Student: The target is allophanate hydrolase 2 subunit 1, with this sequence: MQRARCYLLGESAVVLELEPPLSLESQQRIWGLTQRLLESSAVSEVIPGMNNITVVLREPQSLALDGIERLQRWWEESEAMVVESRRIDIPVIYGGSVGPDLAEVAGHCGLSASQVVELHSSVDYIVYFLGFQPGFAYLAGLAPTLSMPRRAEPRLMVPAGSVGIGGSQTGIYPLATPGGWQLIGQTPVRLFNPADNVPTLLAPGDTVRFVPQKEGVC

The starting minibinder is: SRERLERAFRVIKEWYQRAAEALERVIKKVREGDFDVEELALELPPFLDKELIKDLLEKKDVKALEKFRQVFEDRVEELEKEYEEKLKEQ

Computed backbone of the complex, before any changes:
Amino acid sequence: MQRARCYLLGESAVVLELEPPLSLESQQRIWGLTQRLLESSAVSEVIPGMNNITVVLREPQSLALDGIERLQRWWEESEAMVVESRRIDIPVIYGGSVGPDLAEVAGHCGLSASQVVELHSSVDYIVYFLGFQPGFAYLAGLAPTLSMPRRAEPRLMVPAGSVGIGGSQTGIYPLATPGGWQLIGQTPVRLFNPADNVPTLLAPGDTVRFVPQKEGVC
Amino acid sequence: SRERLERAFRVIKEWYQRAAEALERVIKKVREGDFDVEELALELPPFLDKELIKDLLEKKDVKALEKFRQVFEDRVEELEKEYEEKLKEQ
Repeated sequence: MQRARCYLLGESAVVLELEPPLSLESQQRIWGLTQRLLESSAVSEVIPGMNNITVVLREPQSLALDGIERLQRWWEESEAMVVESRRIDIPVIYGGSVGPDLAEVAGHCGLSASQVVELHSSVDYIVYFLGFQPGFAYLAGLAPTLSMPRRAEPRLMVPAGSVGIGGSQTGIYPLATPGGWQLIGQTPVRLFNPADNVPTLLAPGDTVRFVPQKEGVC
Repeated sequence: SRERLERAFRVIKEWYQRAAEALERVIKKVREGDFDVEELALELPPFLDKELIKDLLEKKDVKALEKFRQVFEDRVEELEKEYEEKLKEQ
């Protein structure tokens, strides 16, 4: 049985945090708990994360200690929410000017650049949640051999569509931004378009596969 | 359509504007000198890279925070130019 702790965050939020490791089973329980909490009138906001969930209360002073005990009980009673997985292929141009850290990643991992690309692109990743930027999906499934420290000096500008590795995670930057992940490639796919009925391409539960592409494929 | 184009640019521009405003508030608190890194990082909007900002807060690196704020403000100006250019193509 995976341990969880609940604690207060500031004056208005309660956090449930699971002990490592990450698993699809625990994430499915977080998805189930998230859905249940969104139906509660005591809850203002629910923010799921990697092995954690943050719950913002509408009336924090009346629910602080009750909120901890209630969240802990709800977690213990929670059931996994199984979501039908869509399969989404993301074309990626690896290396070169759009993947400037690929050689460093390869060197750190004891692999060739082509071996890094093969290992990164041969995995079905699961979207655990969206956060950070609109359309930024936190993915589970990165091979442990590809884990990378964040850059010692972050880039002031990571281009939109950049594919990176940071710690044990991989993902795609939807919008240009400062960032500290190691950049191994770039996709032309738009992950966020506010003109669409569903403005984010990826959703929790989706399966993502990166597909290496030659330049000019659009 | 013009309406879809305007909405797309406006939403993304507002994201960058809110990011710059959040960094301005963080910079103010760092300059005041009395802050808890964990509490300040957790109070930030989720659209900021919290691990990056926590590292800068621990170092009290106001110059780096200002550079990142400026990047977001520069993106706002670039998006306004892109929007005007797209209107001319219609």

Tutor: Every structure and every verdict on binding here comes from computation, not from experiment.

Student: What does p.Tyr16Phe/p.Glu51Ile do to the binder?

Tutor: It is computed to be unfavorable, and no reliable complex emerges. Binder Tyr16 starts out hydrogen-bonded to the backbone of target Ala176, while binder Glu51 lies against target Arg150. Losing either the hydroxyl or the negative charge could be responsible. The starting sequence remains the working design.

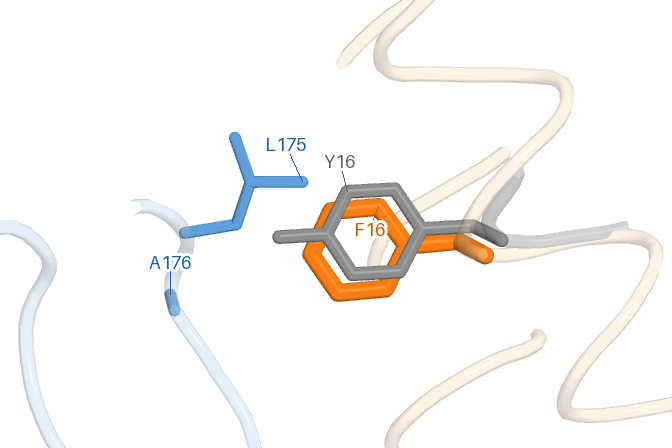
p.Tyr16Phe overlaid on the earlier pose near target Leu175 and Ala176, with the old side chain gray, the new one orange and target residues blue. Here and below, any dashes link polar atoms that lie close in one sampled model; a bond that most other predictions lack is treated as absent in the text.

Student: What about p.Val11Ile/p.Pro46Ser?

Tutor: The pair is computed to be neutral and is not kept. In binder helix 1, Val11 meets target Phe192 and Pro194, whereas the larger Ile11 meets only Pro194. Binder loop position 46 just grazes target Phe132 either way.

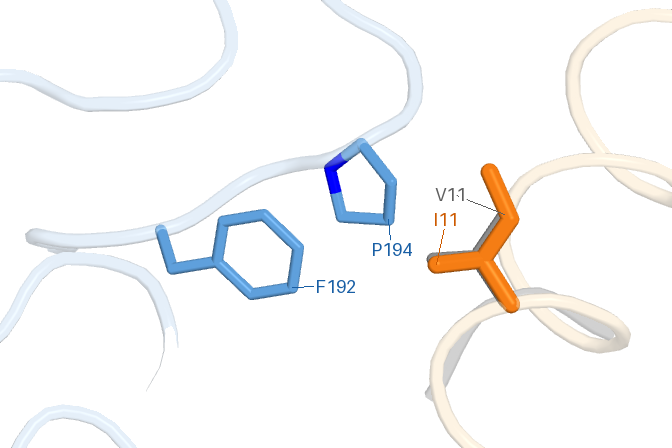
p.Val11Ile beside target Phe192 and Pro194.

Student: And p.Arg7Lys/p.Leu42Lys?

Tutor: This is computed to be favorable and becomes the working design. Binder Arg7 hydrogen-bonds to the backbone of target Ala195, but Lys7 only brushes target Pro194. Binder position 42 gives up its packing against target Leu9. These losses do not explain the gain.

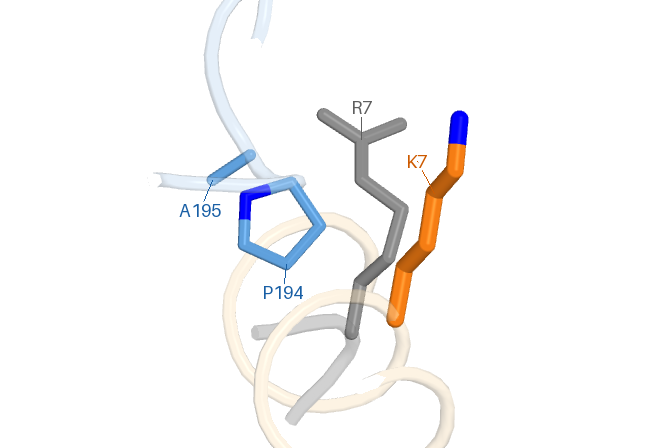
p.Arg7Lys near target Pro194 and Ala195.

Student: How does p.Ala8Ser/p.Asp49Glu compare?

Tutor: It is computed to make little difference, so we leave it. Binder Ser8 adds a hydrogen bond to target Arg190, and binder Arg4 pairs with target Asp196. Binder Glu49 preserves Asp49's salt bridge to target Arg150, trading contact with target Phe132 for a backbone hydrogen bond at Gly180. Packing is lost elsewhere, perhaps offsetting the gains.

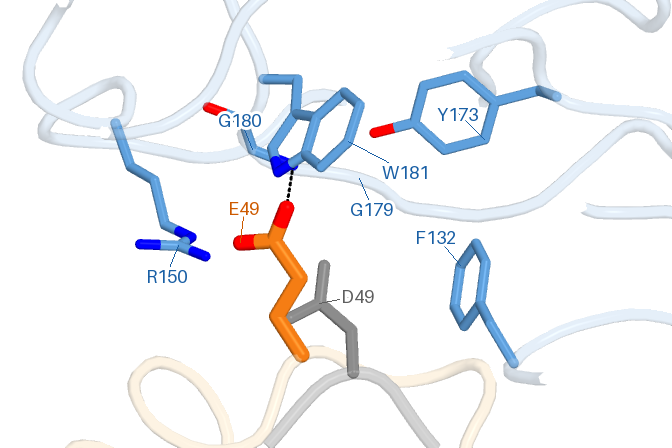
p.Asp49Glu among target Phe132, Arg150 and Gly180.

Student: Suppose we make p.Ala8Ile/p.Val71Ile.

Tutor: That is computed to be unfavorable. Binder Ile8 reaches target Ala195 as well as Pro194, and position 71 in helix 4 still covers target Leu156 and Pro178. However, binder Ile12 loses target Pro194 and binder Phe68 loses target Pro154, suggesting that added bulk displaces neighbors.

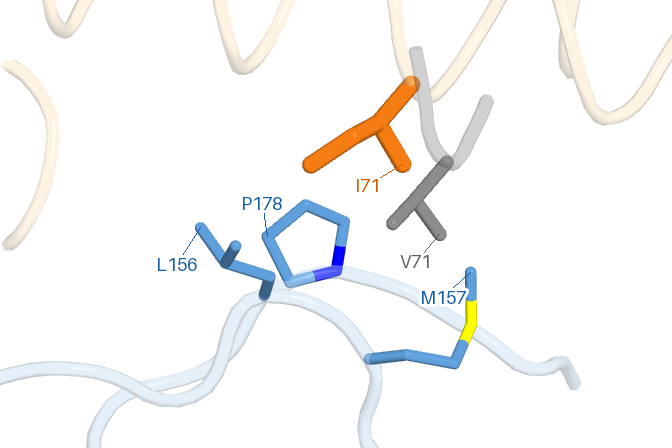
p.Val71Ile beside target Leu156 and Pro178.

Student: What follows from p.Val11Tyr/p.Leu52Phe/p.Lys59Tyr?

Tutor: Together they are computed to be unfavorable. Binder Tyr11 adds target Pro134, but in helix 3, Phe52 exchanges target Pro178 for Glu153, and Tyr59 loses a faint touch on target Ala152. Binder Glu51 also leaves target Arg150. The rings may disturb the fit, though no one substitution can be blamed.

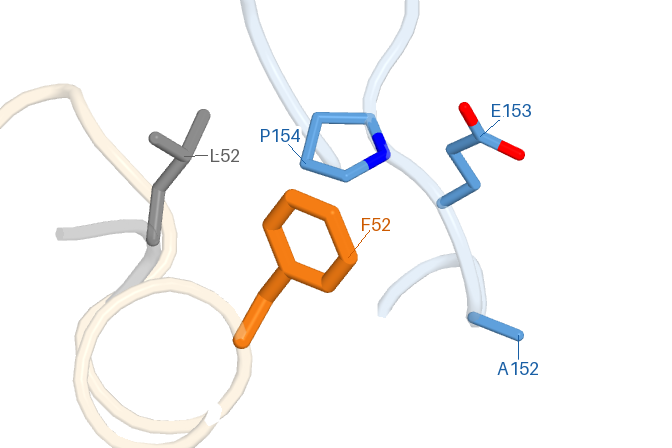
p.Leu52Phe near target Glu153 and Pro154, with the old binder overlaid on the new pose.

Student: And p.Asp55Lys/p.Phe68Leu?

Tutor: This too is computed to be unfavorable. Binder Phe68 spans target Pro154, Leu156 and Pro178, while the smaller leucine reaches only Pro178. Binder position 55 has no lasting contact in either form, so reduced nonpolar coverage is the likelier cause, although the charge reversal could contribute.

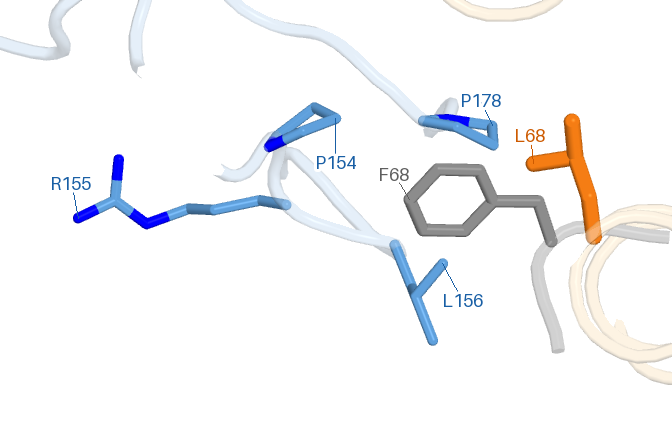
p.Phe68Leu with target Pro154, Leu156 and Pro178.

Student: Where does p.Arg4Trp/p.Phe47Lys lead?

Tutor: It is computed to be strongly unfavorable, with no trustworthy binding pose. Beforehand, binder Arg4 lightly touches target Ala195, and binder Phe47 skims target Phe132. Removing a positive charge near target Asp196 might hurt, as might placing one beside an aromatic ring.

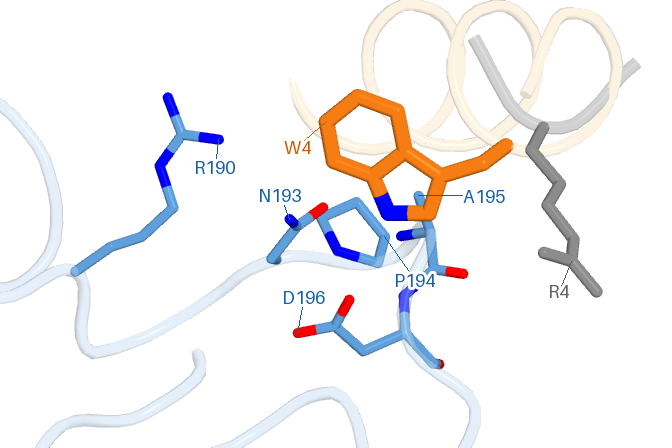
p.Arg4Trp overlaid on the earlier pose near target Ala195 and Asp196.

Student: What does p.Phe47Trp do alone?

Tutor: By itself, it is computed to be strongly unfavorable. Binder Trp47 packs against target Phe132 and Gln133, but binder Val11, Trp15 and Arg75 lose target Phe192, Leu175 and Met157, respectively. The larger ring seems to gain local contact by unseating the helices.

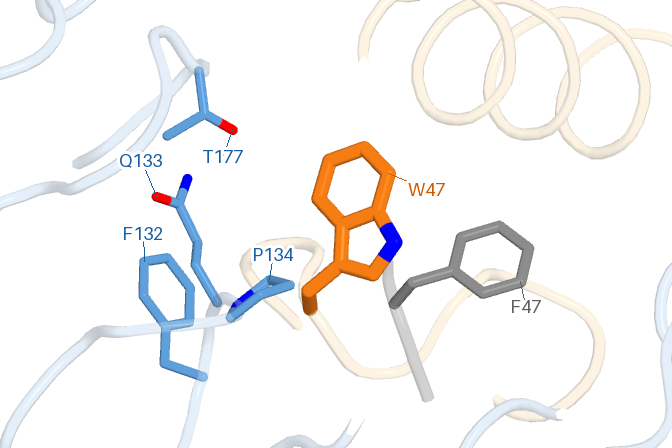
p.Phe47Trp near target Phe132 and Gln133, with the old binder overlaid on the new pose.

Student: How about p.Arg18Glu/p.Asp36Ser/p.Glu58Arg?

Tutor: The set is computed to be highly unfavorable. None of these binder positions holds a persistent target contact before or after, so the interface offers no explanation. Altered charges might affect the binder's own fold.

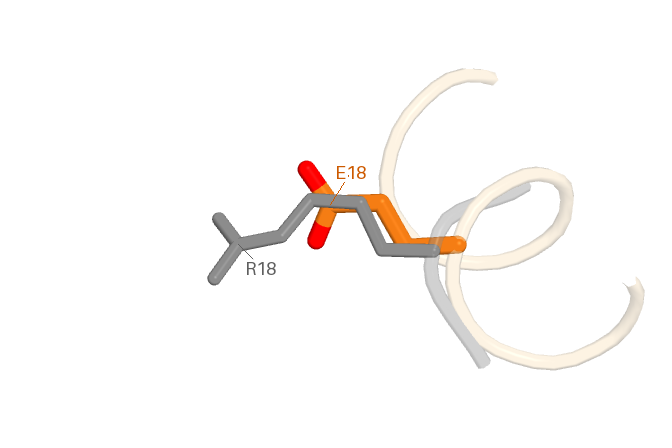
p.Arg18Glu, with no target residue close enough to draw.

Student: And p.Phe47Thr/p.Leu48Ala/p.Phe68Tyr?

Tutor: Again the result is computed to be strongly unfavorable, and the pose is uncertain. Binder Phe47 and Leu48 only graze target Phe132, but shrinking both may remove support for their loop. Binder Tyr68 would also bring a hydroxyl to the nonpolar patch around target Leu156.

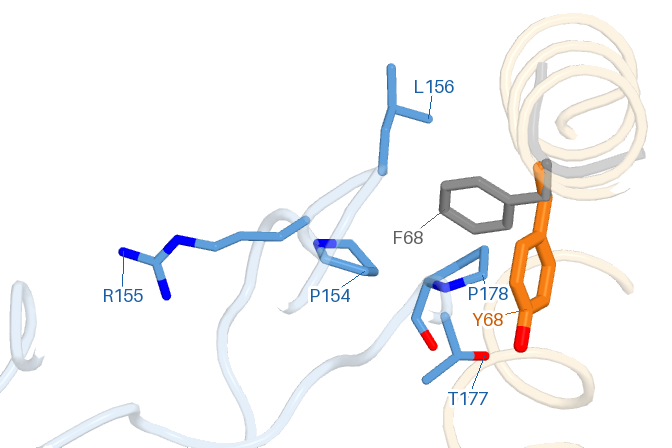
p.Phe68Tyr overlaid on the earlier pose near target Pro154, Leu156 and Pro178.

Student: What happens with p.Lys7Met/p.Val11Phe/p.Trp15Lys?

Tutor: The trio is computed to be very unfavorable, leaving no dependable complex. In the working design, binder Lys7 and Val11 sit by target Pro194, and binder Trp15 covers target Gln133, Pro134 and Leu175. Lysine could be hard to bury there, and phenylalanine could crowd position 11.

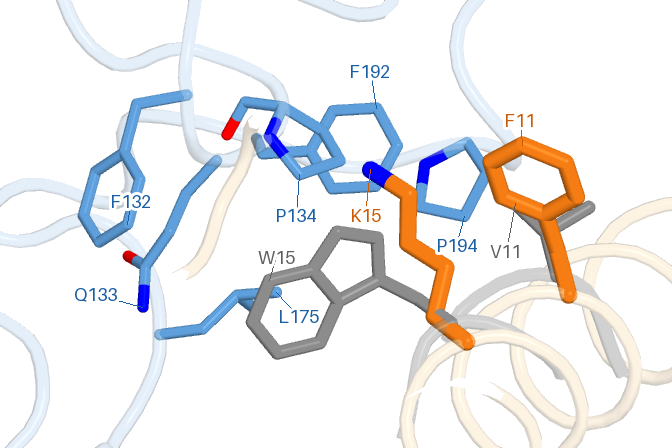
p.Trp15Lys and p.Val11Phe overlaid on the earlier pose near target Pro134, Leu175, Phe192 and Pro194.

Student: What about p.Lys59Tyr on its own?

Tutor: It is computed to be neutral and is set aside. Only the binder's faint contact with target Ala152 disappears. This suggests that the earlier round containing it suffered mainly from p.Val11Tyr, p.Leu52Phe or both.

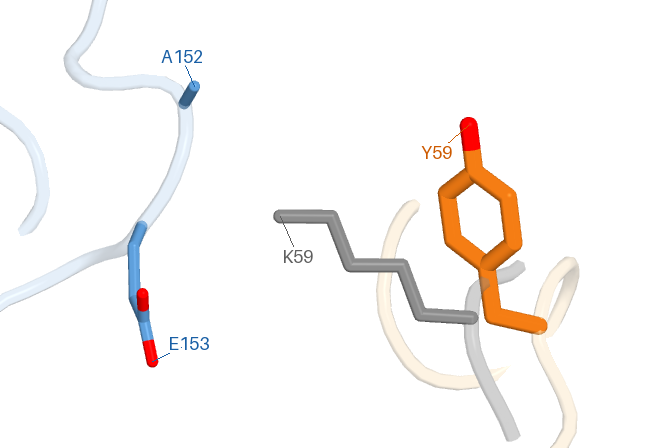
p.Lys59Tyr near target Ala152 and Glu153.

Student: And p.Ala8Glu?

Tutor: This substitution is computed to be favorable and joins the working design. Binder Ala8 rests on target Pro194, whereas Glu8 reaches target Arg190 and forms a salt bridge. Binder Arg4 also pairs with target Asp196, but it does so in the Ser8 and Ile8 variants without any overall gain. Matching Arg190's charge is therefore the more plausible benefit.

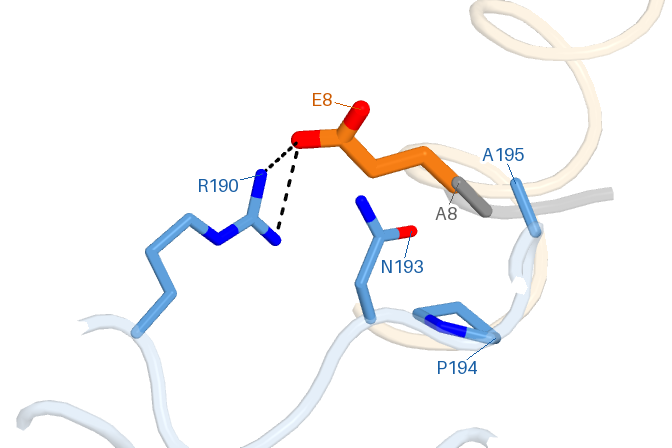
p.Ala8Glu beside target Arg190 and Pro194.

Student: How does p.Asp49Gly/p.Lys67Tyr fare?

Tutor: It is computed to be strongly unfavorable. Binder Tyr67 lies more fully against target Leu156, and binder Trp15 and Pro45 gain contact with target Phe132. Yet Gly49 forfeits the salt bridge to target Arg150, and binder Ile12, Glu51 and Phe68 lose packing. The missing acid and a floppier loop are plausible causes.

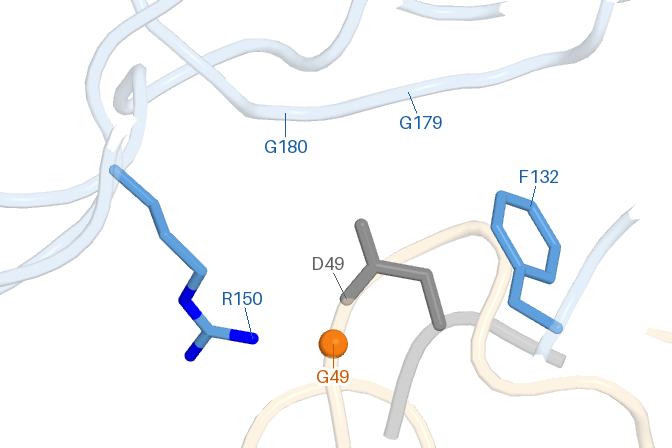
p.Asp49Gly near target Phe132 and Arg150.

Student: What of p.Trp15Tyr/p.Asp34Gly/p.Glu80Asp?

Tutor: These are computed to be favorable, and all three carry forward. Binder Tyr15 retains tryptophan's packing on target Pro134 and Leu175 and hydrogen-bonds to target Gln133, although binder Phe68 loses target Pro154. Binder positions 34 and 80 have no stable target contact. Tyrosine may fit this partly polar spot better, but its effect is not isolated.

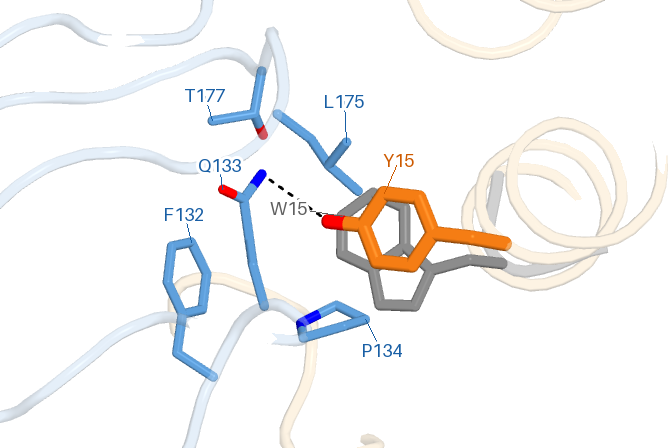
p.Trp15Tyr with target Gln133, Pro134 and Leu175.

Student: And p.Pro45Ser/p.Lys67Glu?

Tutor: The pair is computed to be favorable and updates the working design. Binder Ser45 newly grazes target Phe132, while position 67 still just brushes target Leu156. Elsewhere, binder Phe47's backbone hydrogen-bonds to target Thr177, binder Leu48 meets target Pro178, and binder Phe68 regains target Pro154, though Tyr15's hydrogen bond disappears. Removing proline may let the neighboring loop settle closer.

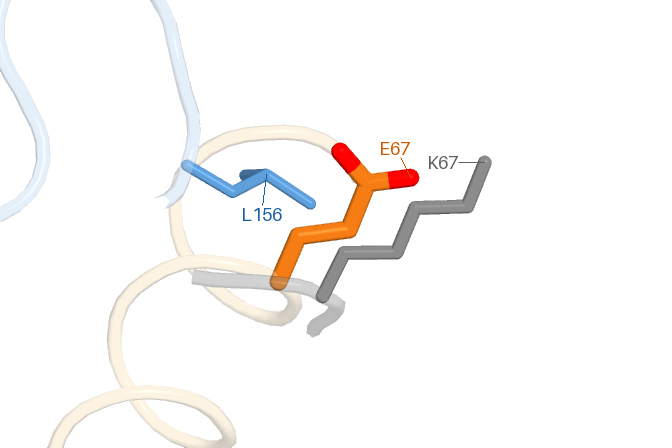
p.Lys67Glu beside target Leu156.

Student: What does p.Phe72Leu change?

Tutor: It is computed to be neutral and is not adopted. Binder Leu72 packs against target Pro178 as phenylalanine does, although binder Val71 loses that contact. A ring appears dispensable here.

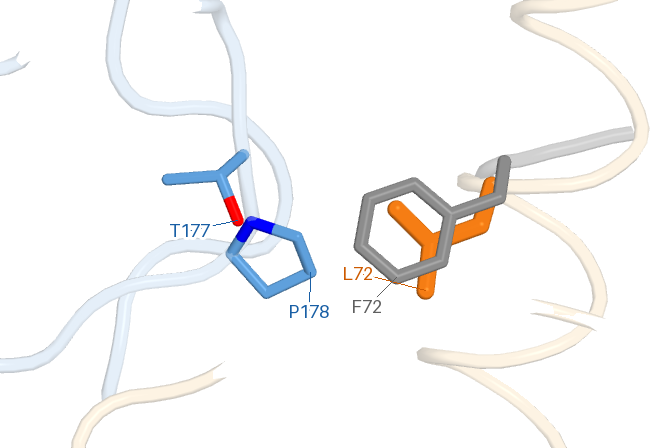
p.Phe72Leu near target Thr177 and Pro178.

Student: Which design comes out best overall?

Tutor: The one combining p.Arg7Lys/p.Ala8Glu/p.Trp15Tyr/p.Asp34Gly/p.Leu42Lys/p.Pro45Ser/p.Lys67Glu/p.Glu80Asp. It is computed to be far more favorable than the start, with a confidently modelled interface. Its sequence is: SRERLEKEFRVIKEYYQRAAEALERVIKKVREGGFDVEELAKELSPFLDKELIKDLLEKKDVKALEEFRQVFEDRVEELDKEYEEKLKEQ

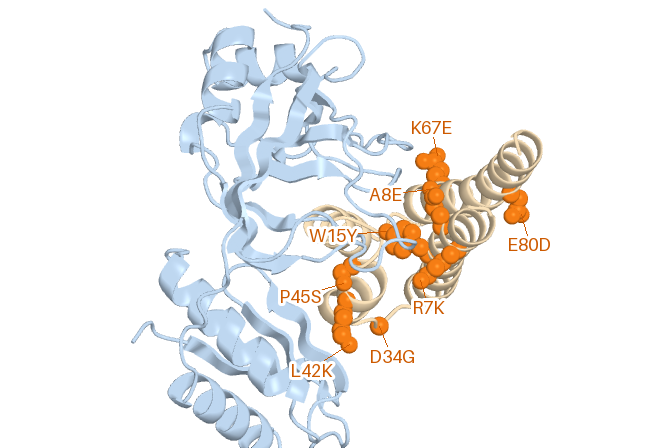
The final complex, with the target pale blue, the binder pale orange and side chains that differ from the start as orange spheres.

Student: So what does this target want from a binder?

Tutor: The predictions favor close nonpolar packing flanked by matched charges. In binder helix 1, compact Val11 and Ile12 cover target Pro194, Tyr15 lays a ring on target Pro134 and Leu175, and Tyr16 hydrogen-bonds to the backbone of target Ala176. Binder Leu48, Leu52, Phe68, Val71 and Phe72 cover the target's Pro154, Leu156 and Pro178 patch, where a ring seems useful at 68 and leucine suffices at 72.

Acids at binder positions 8 and 49 suit target Arg190 and Arg150, and binder Arg4 complements target Asp196. Only the benefit of Glu8 is shown in isolation.

The predictions disfavor tryptophan at binder position 47 and, less certainly, removing the acid at 49, putting lysine at 15 or crowding positions 11 and 52 with rings. Avoid chasing a local contact at the expense of the wider fit, or assuming that residues away from the target are free to change.